Client: A tryptophan in a loop marks this site on an acetyltransferase from Gammaproteobacteria. The target sequence is: MQLSGQRIKLSPFDETDKRLFIEISMCPKMMEHVYEAFTYEDAAAAFAAKSQPWTIESDGWLSLGISETETGEKLGNIGLKIVNHEAKIAVVGYMIKQGAQGKGFASEALNLLKDYALNGLELNKLTATCSVHNMGSFKLLEKLGFVREGRLQQNSLISNKYVDDYIYGLCK

My starting design, a 75-residue minibinder, is: VSLTLLEEAYRFLRLIDRAFRSGNNLLFQELNREMREFIRALSKLSSEETGLSEEEFREIRERWAGMGAFNRAAA

The two are predicted to dock like this:
């Protein structure tokens, strides 16, 4: 499957996505609001796992590479993981490489994924969690219609510091 | 009855997945840290010492590593 927007397209991971995925996953700066940076071996293992075929019955992540339509440049990745198959609820996540941030690429990608998830996959709800310090991310979620459902105090430990998380939801 | 190392690894992976699904990110992070140390310890041992084939170990590592990369929204 492939989702096409005005400036970008989303496609399942293939070997052309591997280099950027590993670079992002190993970069402490890129991962500062997300997860501990990976070693090379663990990043390669994560890519291998996320490159496997996905169906609505899968327990893992649907993982999509983001590329610029005109140039083919890889910009980052976006995906969803179904966390409740019966209730049809999935969590979404995304990362844009540093040189491509602030240009609306994450917004376009999330809008494409949102439409596909709710209408194509017929999911009932999307959720997202982000650090309260990641203003770019939570402003993006709000722009696309996600509603802040709560603030979880000290819900994450990032770089040895406790961080509050916002929890967002978007119902069909 | 004792569980094999393979069975124990998959039980641990299921616990990590349940922590993720519950939204308890501190628990998820704690379990991931423990699994990372477990994977690291296994990587220093031979297949004969662990009773795991190379493919079994690779699969365990891949399943673990695949859980974490997109668990948060970051722009």
């Amino acid at each position: 499957m492939q989702l096409s927007g005005q400036r970008i397209k989303l496609s399942p991971f293939d070997e052309t996505d591997k280099r950027l995925f590993i670079e992002i996953s190993m970069c402490p700066k890129m991962m500062e609001h997300v997860y501990e940076a990976f070693t090379y071996e663990d990043a390669a293992a994560a890519f291998a796992a996320k490159s496997q075929p996905w169906t609505i019955e899968s327990d893992g992540w649907l993982s999509l590479g983001i590329s610029e339509t005109e140039t083919g440049e890889k910009l980052g990745n976006i995906g969803l993981k179904i966390v409740n198959h019966e209730a049809k609820i999935a969590v979404v996540g995304y990362m844009i490489k540093q040189g491509a941030q602030g240009k609306g690429f994450a917004s376009e990608a999330l809008n494409l994924l949102k439409d596909y998830a709710l209408n194509g996959l017929e999911l009932n709800k999307l959720t997202a969690t982000c650090s309260v310090h990641n203003m770019g991310s939570f402003k993006l979620l709000e722009k696309l219609g996600f509603v802040r459902e709560g603030r979880l105090q000290q819900n994450s430990l990032i770089s040895n510091k406790y961080v509050d998380d916002y929890i967002y939801g978007l119902c069909k | 009855v004792s569980l094999t190392l393979l069975e124990e690894a998959y039980r641990f992976l299921r616990l990590i997945d349940r922590a993720f699904r519950s939204g308890n990110n501190l628990l998820f992070q704690e379990l991931n840290r423990e699994m990372r140390e477990f994977i690291r310890a296994l990587s220093k041992l031979s297949s004969e010492e662990t009773g795991l084939s190379e493919e079994e170990f690779r699969e365990i590592r891949e399943r673990w590593a695949g859980m974490g990369a997109f668990n948060r929204a970051a722009a």

How does it sit?

Consultant: The binder's first helix meets that tryptophan, Trp61, and the strand carrying target Lys81. Its second helix lies by target Asn155 to Leu157, its third against a target helix, and its tail reaches Tyr94. All structures and binding effects here are computed predictions, not measurements.

Client: What does R36K do, in the second helix?

Consultant: Predicted binding is essentially unchanged. Lysine keeps arginine's salt bridge with target Glu36, so either positive side chain seems to serve. The starting design remains the current lead.

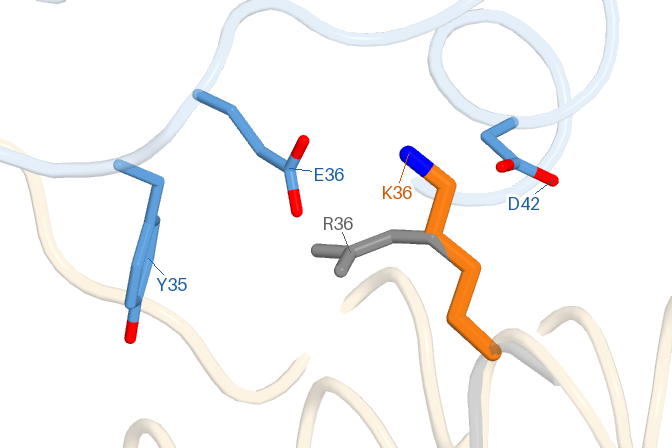
R36K near target Tyr35, Glu36 and Asp42, with the old side chain gray, the new one orange and target residues blue. These views use one predicted model apiece and draw its polar contacts as dashes; the discussion ignores those that don't recur across predictions.

Client: And the same swap in the third helix, R61K?

Consultant: The modelled interface deteriorates. Binder Arg61 forms a salt bridge with target Asp42 and rests against Ala45, whereas lysine gives up both and pairs with Glu41. Charge alone is apparently not enough, and arginine's reach and flat tip may matter.

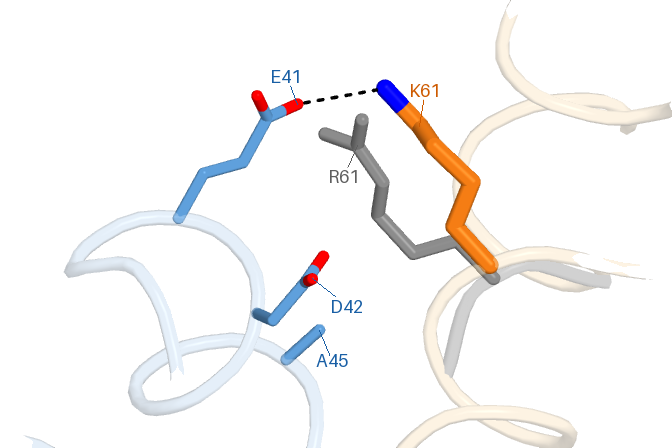
R61K with target Glu41, Asp42 and Ala45.

Client: What about G66F, further along that helix?

Consultant: It brings a large predicted loss. The backbone of binder Gly66 hydrogen-bonds to target Lys50. Phenylalanine touches Ala49 and Gly60 but loses that bond, perhaps because the ring prevents the helix from settling as before.

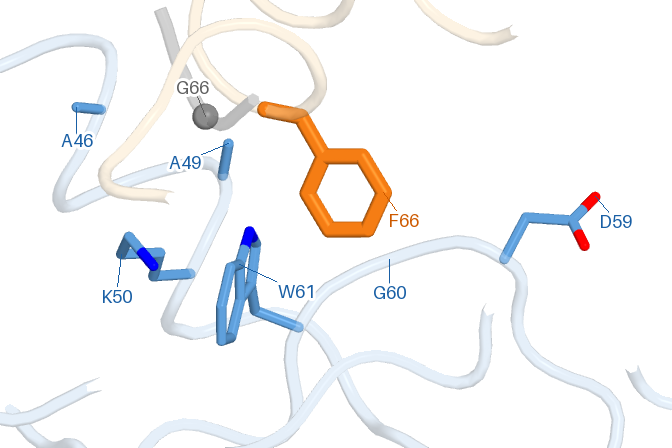
G66F among target Ala46, Ala49, Lys50, Asp59, Gly60 and Trp61.

Client: How does G23Y fare, in the loop after the first helix?

Consultant: It comes out far behind in the prediction. Binder Gly23 only grazes target Asn155, and with tyrosine the binder has no reliable placement, so contacts cannot explain the result.

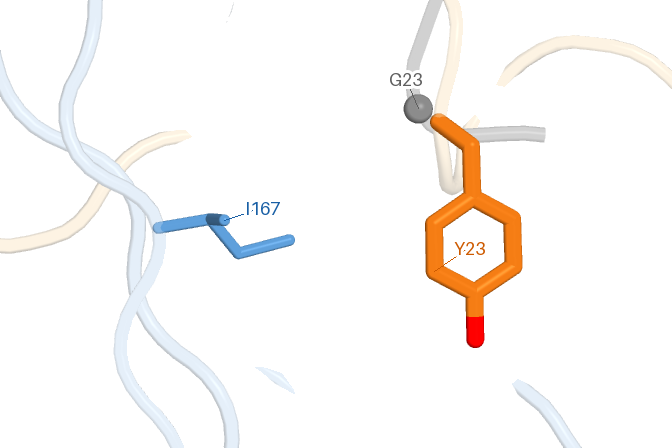
G23Y with target Ile167.

Client: What happens with F20E, in the first helix?

Consultant: The design is predicted to bind more weakly. Binder Phe20 lies against target Trp61, Lys81, Val83 and Val91. Glutamate keeps only Lys81, adding a salt bridge to it. That ion pair seems a poor exchange for a ring covering a largely hydrophobic patch.

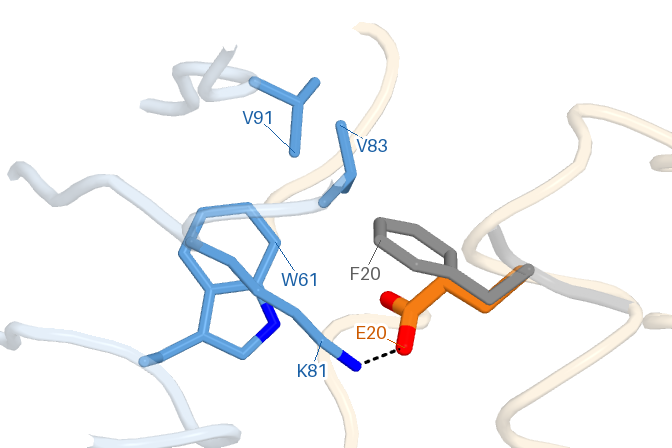
F20E with target Trp61, Lys81, Val83 and Val91.

Client: And G23L, back in the loop?

Consultant: This is predicted to impair binding severely. The light touch on target Asn155 again gives way to an uncertain placement. Since leucine and tyrosine behave alike, the turn may need glycine's backbone freedom or its small size.

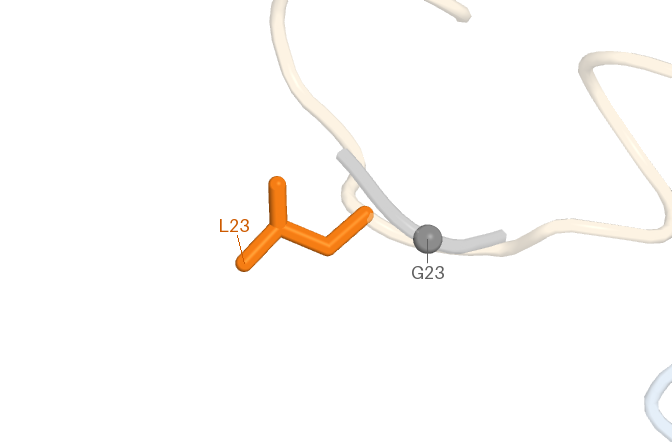
G23L, with no target residue close enough to be drawn.

Client: What does D17V do, in the first helix?

Consultant: The modelled interface deteriorates sharply. Binder Asp17 forms a salt bridge with target Lys81, which valine cannot make. The charge pair may help anchor the helix, though the variant's position is too uncertain to show what happens.

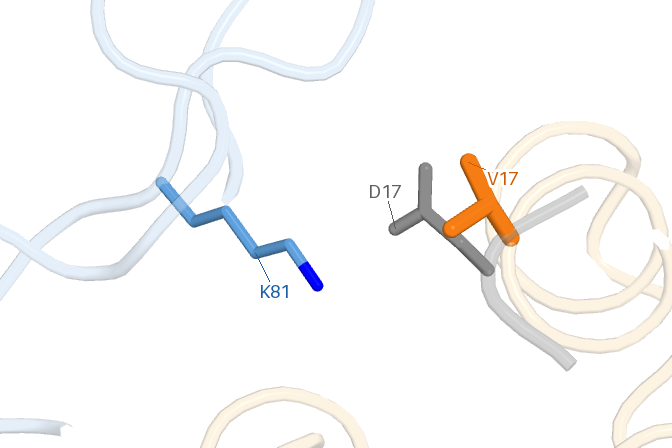
D17V with target Lys81.

Client: How about A69S, where the tail begins?

Consultant: That is a predicted gain, and it becomes the current lead. Alanine rests on target Phe21, while serine only brushes Phe21 and Lys50. Elsewhere, binder Arg21 gains a hydrogen bond to the backbone of target Asp59, and the backbone of binder Ala73 gains one to Asn134. Serine's own contacts don't explain the gain, which may reflect a resettling of the tail.

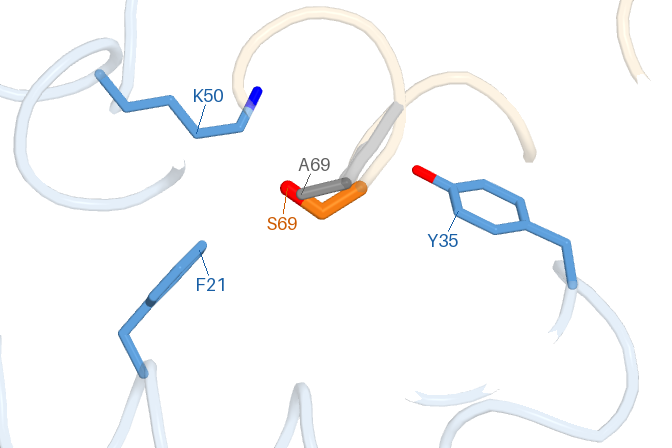
A69S with target Phe21, Tyr35 and Lys50.

Client: With Ser69 in place, what does F70G do next door?

Consultant: The prediction hardly moves, and the current lead stays. Binder Phe70 lies against target Lys50, Trp61 and Asn77, while glycine only skims Val34, Trp61, Gly93 and Tyr94. Binder Asn71 now meets Trp61, which may partly make up for the missing ring.

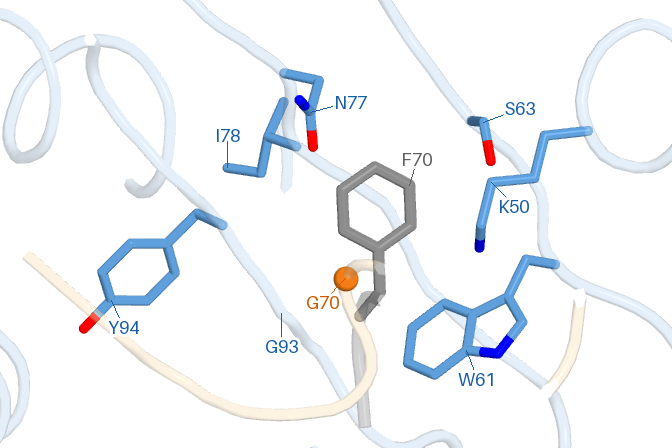
F70G with target Lys50, Trp61, Asn77, Gly93 and Tyr94 among the surrounding residues.

Client: And R21N, in the first helix?

Consultant: It comes out level in the prediction and is not kept. Binder Arg21 has a salt bridge with target Asp59 and hydrogen bonds to the backbone of Asp59, Ile82 and Val83, but sits near the like charge of Lys81. Asparagine loses those bonds, keeps touching Val83 and hydrogen-bonds to Lys81. Relief from repulsion may offset what is lost.

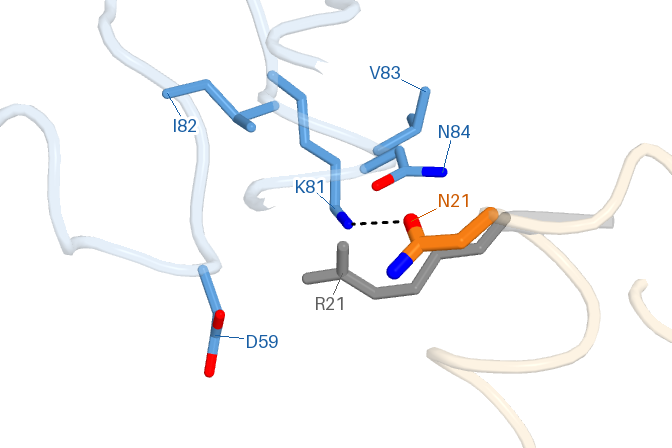
R21N with target Asp59, Lys81, Ile82, Val83 and Asn84.

Client: What about M67R, in the third helix?

Consultant: It is predicted to impair binding. The backbone of binder Met67 hydrogen-bonds to target Trp61. With arginine that bond goes, leaving only glancing contact with Trp61 and Lys81. Another positive charge near that lysine is plausibly unwelcome.

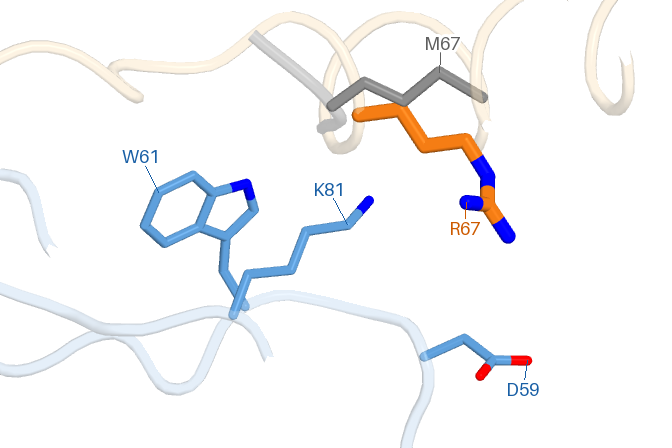
M67R with target Asp59, Trp61 and Lys81.

Client: How does D17V behave now that the binder carries Ser69?

Consultant: Again there is a large predicted loss. The salt bridge with target Lys81 disappears, and valine finds no lasting partner. Binder Phe20 also leaves Trp61, and binder Arg21 loses its bond to the Asp59 backbone. This suggests that Asp17 helps hold its neighbours in position.

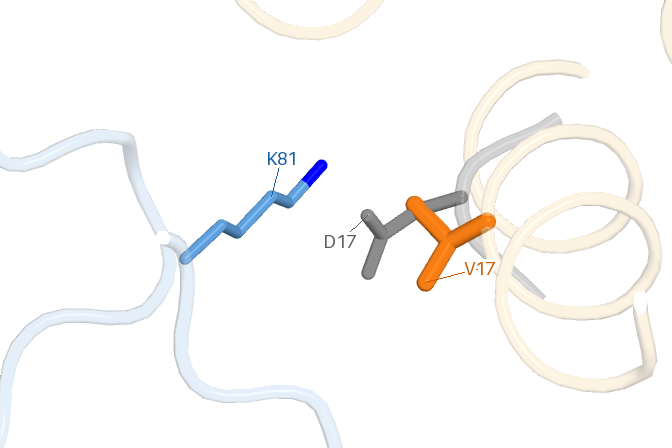
D17V with target Lys81.

Client: What does A73M do in the tail?

Consultant: Predicted binding stays about the same, so alanine remains. Methionine keeps the contact with target Tyr94 and the backbone's hydrogen bonds to Asn134 and Ser137. It also reaches Ala128, Cys130 and Leu141, but the backbone pairing with Thr129 is lost. Extra hydrophobic contact and lost pairing may cancel.

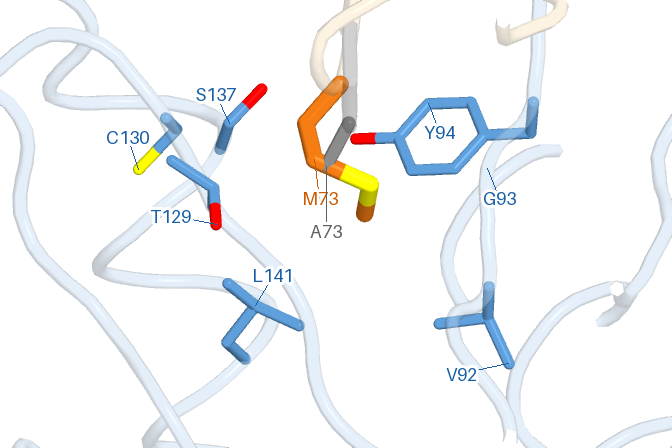
A73M with target Tyr94, Thr129, Cys130, Ser137 and Leu141 among the surrounding residues.

Client: And A74I beside it?

Consultant: There is no clear predicted gain or loss, and it is not carried forward. Binder Ala74 pairs backbone to backbone with target Tyr94, whereas isoleucine has no persistent contact. A new hydrogen bond from binder Asn25 to target Asp165 may compensate.

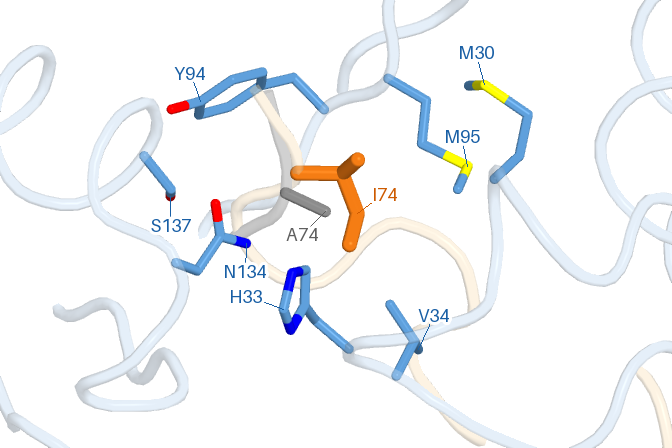
A74I with target His33, Val34, Tyr94 and Met95 among the surrounding residues.

Client: How does R72H fare, also in the tail?

Consultant: It roughly ties with the current lead in the prediction, and arginine stays. Binder Arg72 forms a salt bridge with target Asp165, hydrogen-bonds to Ser156 and the His33 backbone, and touches Val34. Histidine only grazes His33, Val34, Tyr94 and Asn134. Binder Asn25 again picks up Asp165, but the contacts don't fully explain why losing so much costs so little.

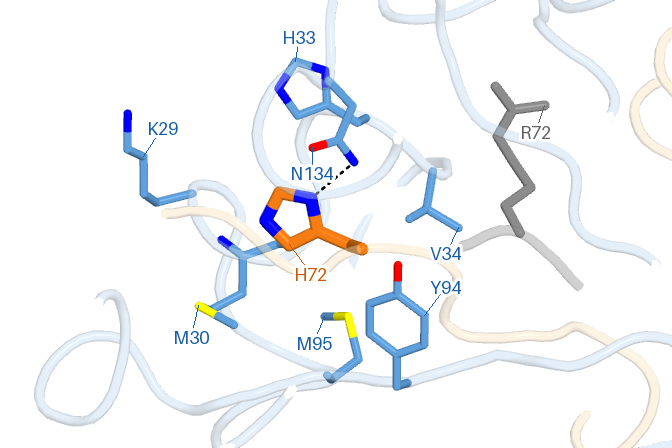
R72H, with the old binder laid onto the new pose, near target His33, Val34, Tyr94 and Asn134.

Client: What about G68V, at the end of the third helix?

Consultant: The modelled interface improves, making this the current lead. Binder Gly68 has no lasting contact, while valine rests against target Phe38, a natural partner for a hydrophobic side chain. The backbone of binder Ser69 also gains a hydrogen bond to target Lys50, although binder Leu26 loses its contact with Leu157 and its backbone bond to Asn155. Covering the aromatic ring is a likely source of the gain.

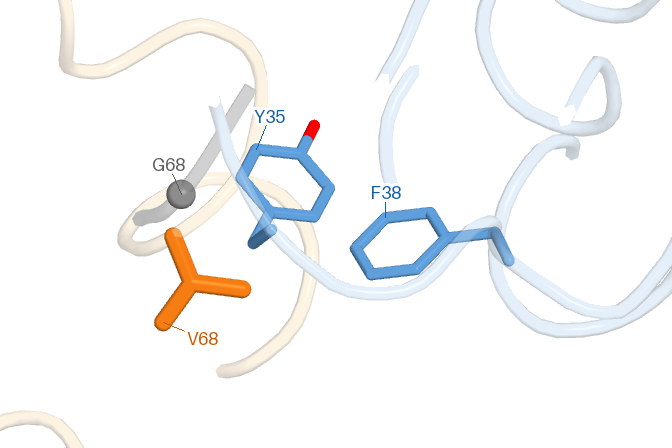
G68V with target Tyr35 and Phe38.

Client: Which design is best overall?

Consultant: The one carrying G68V + A69S. It is predicted to bind much more tightly than the starting design, and its interface is modelled with confidence. Its sequence is: VSLTLLEEAYRFLRLIDRAFRSGNNLLFQELNREMREFIRALSKLSSEETGLSEEEFREIRERWAGMVSFNRAAA

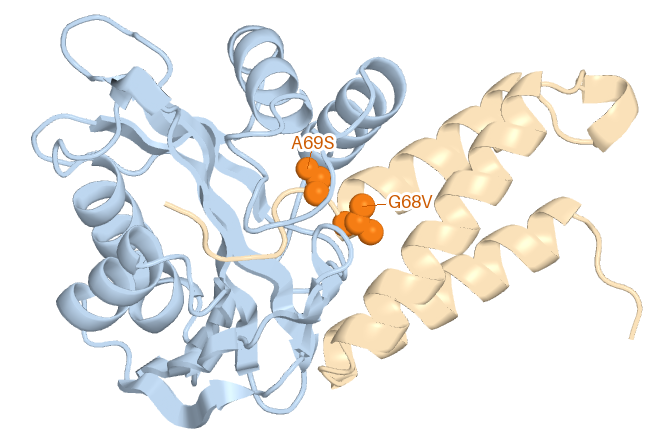
The whole final complex, with the target pale blue, the binder pale orange and the side chains that differ from the start as orange spheres.

Client: So what does this target want from a binder?

Consultant: On the first helix, the predictions favor an acidic residue at binder position 17, facing target Lys81, and a hydrophobic ring at 20, over Trp61 and Val83. On the third, they favor arginine at 61 for target Asp42, methionine over arginine at 67, and a compact hydrophobic side chain at 68 for Phe38, followed by serine at 69. Glycine is preferred at binder positions 23 and 66.

Binder positions 21, 36, 70 and 72 to 74 each tolerate the one replacement tried, even where the original makes extensive contact. Binder Asn25, Leu26 and Gln29 meet target Asn155 to Leu157, but no trial tests them. The predictions argue against bulky side chains at the two favored glycines, losing the acid at 17, trading the ring at 20 for a charge, swapping arginine for lysine at 61, and adding positive charge at 67, near target Lys81.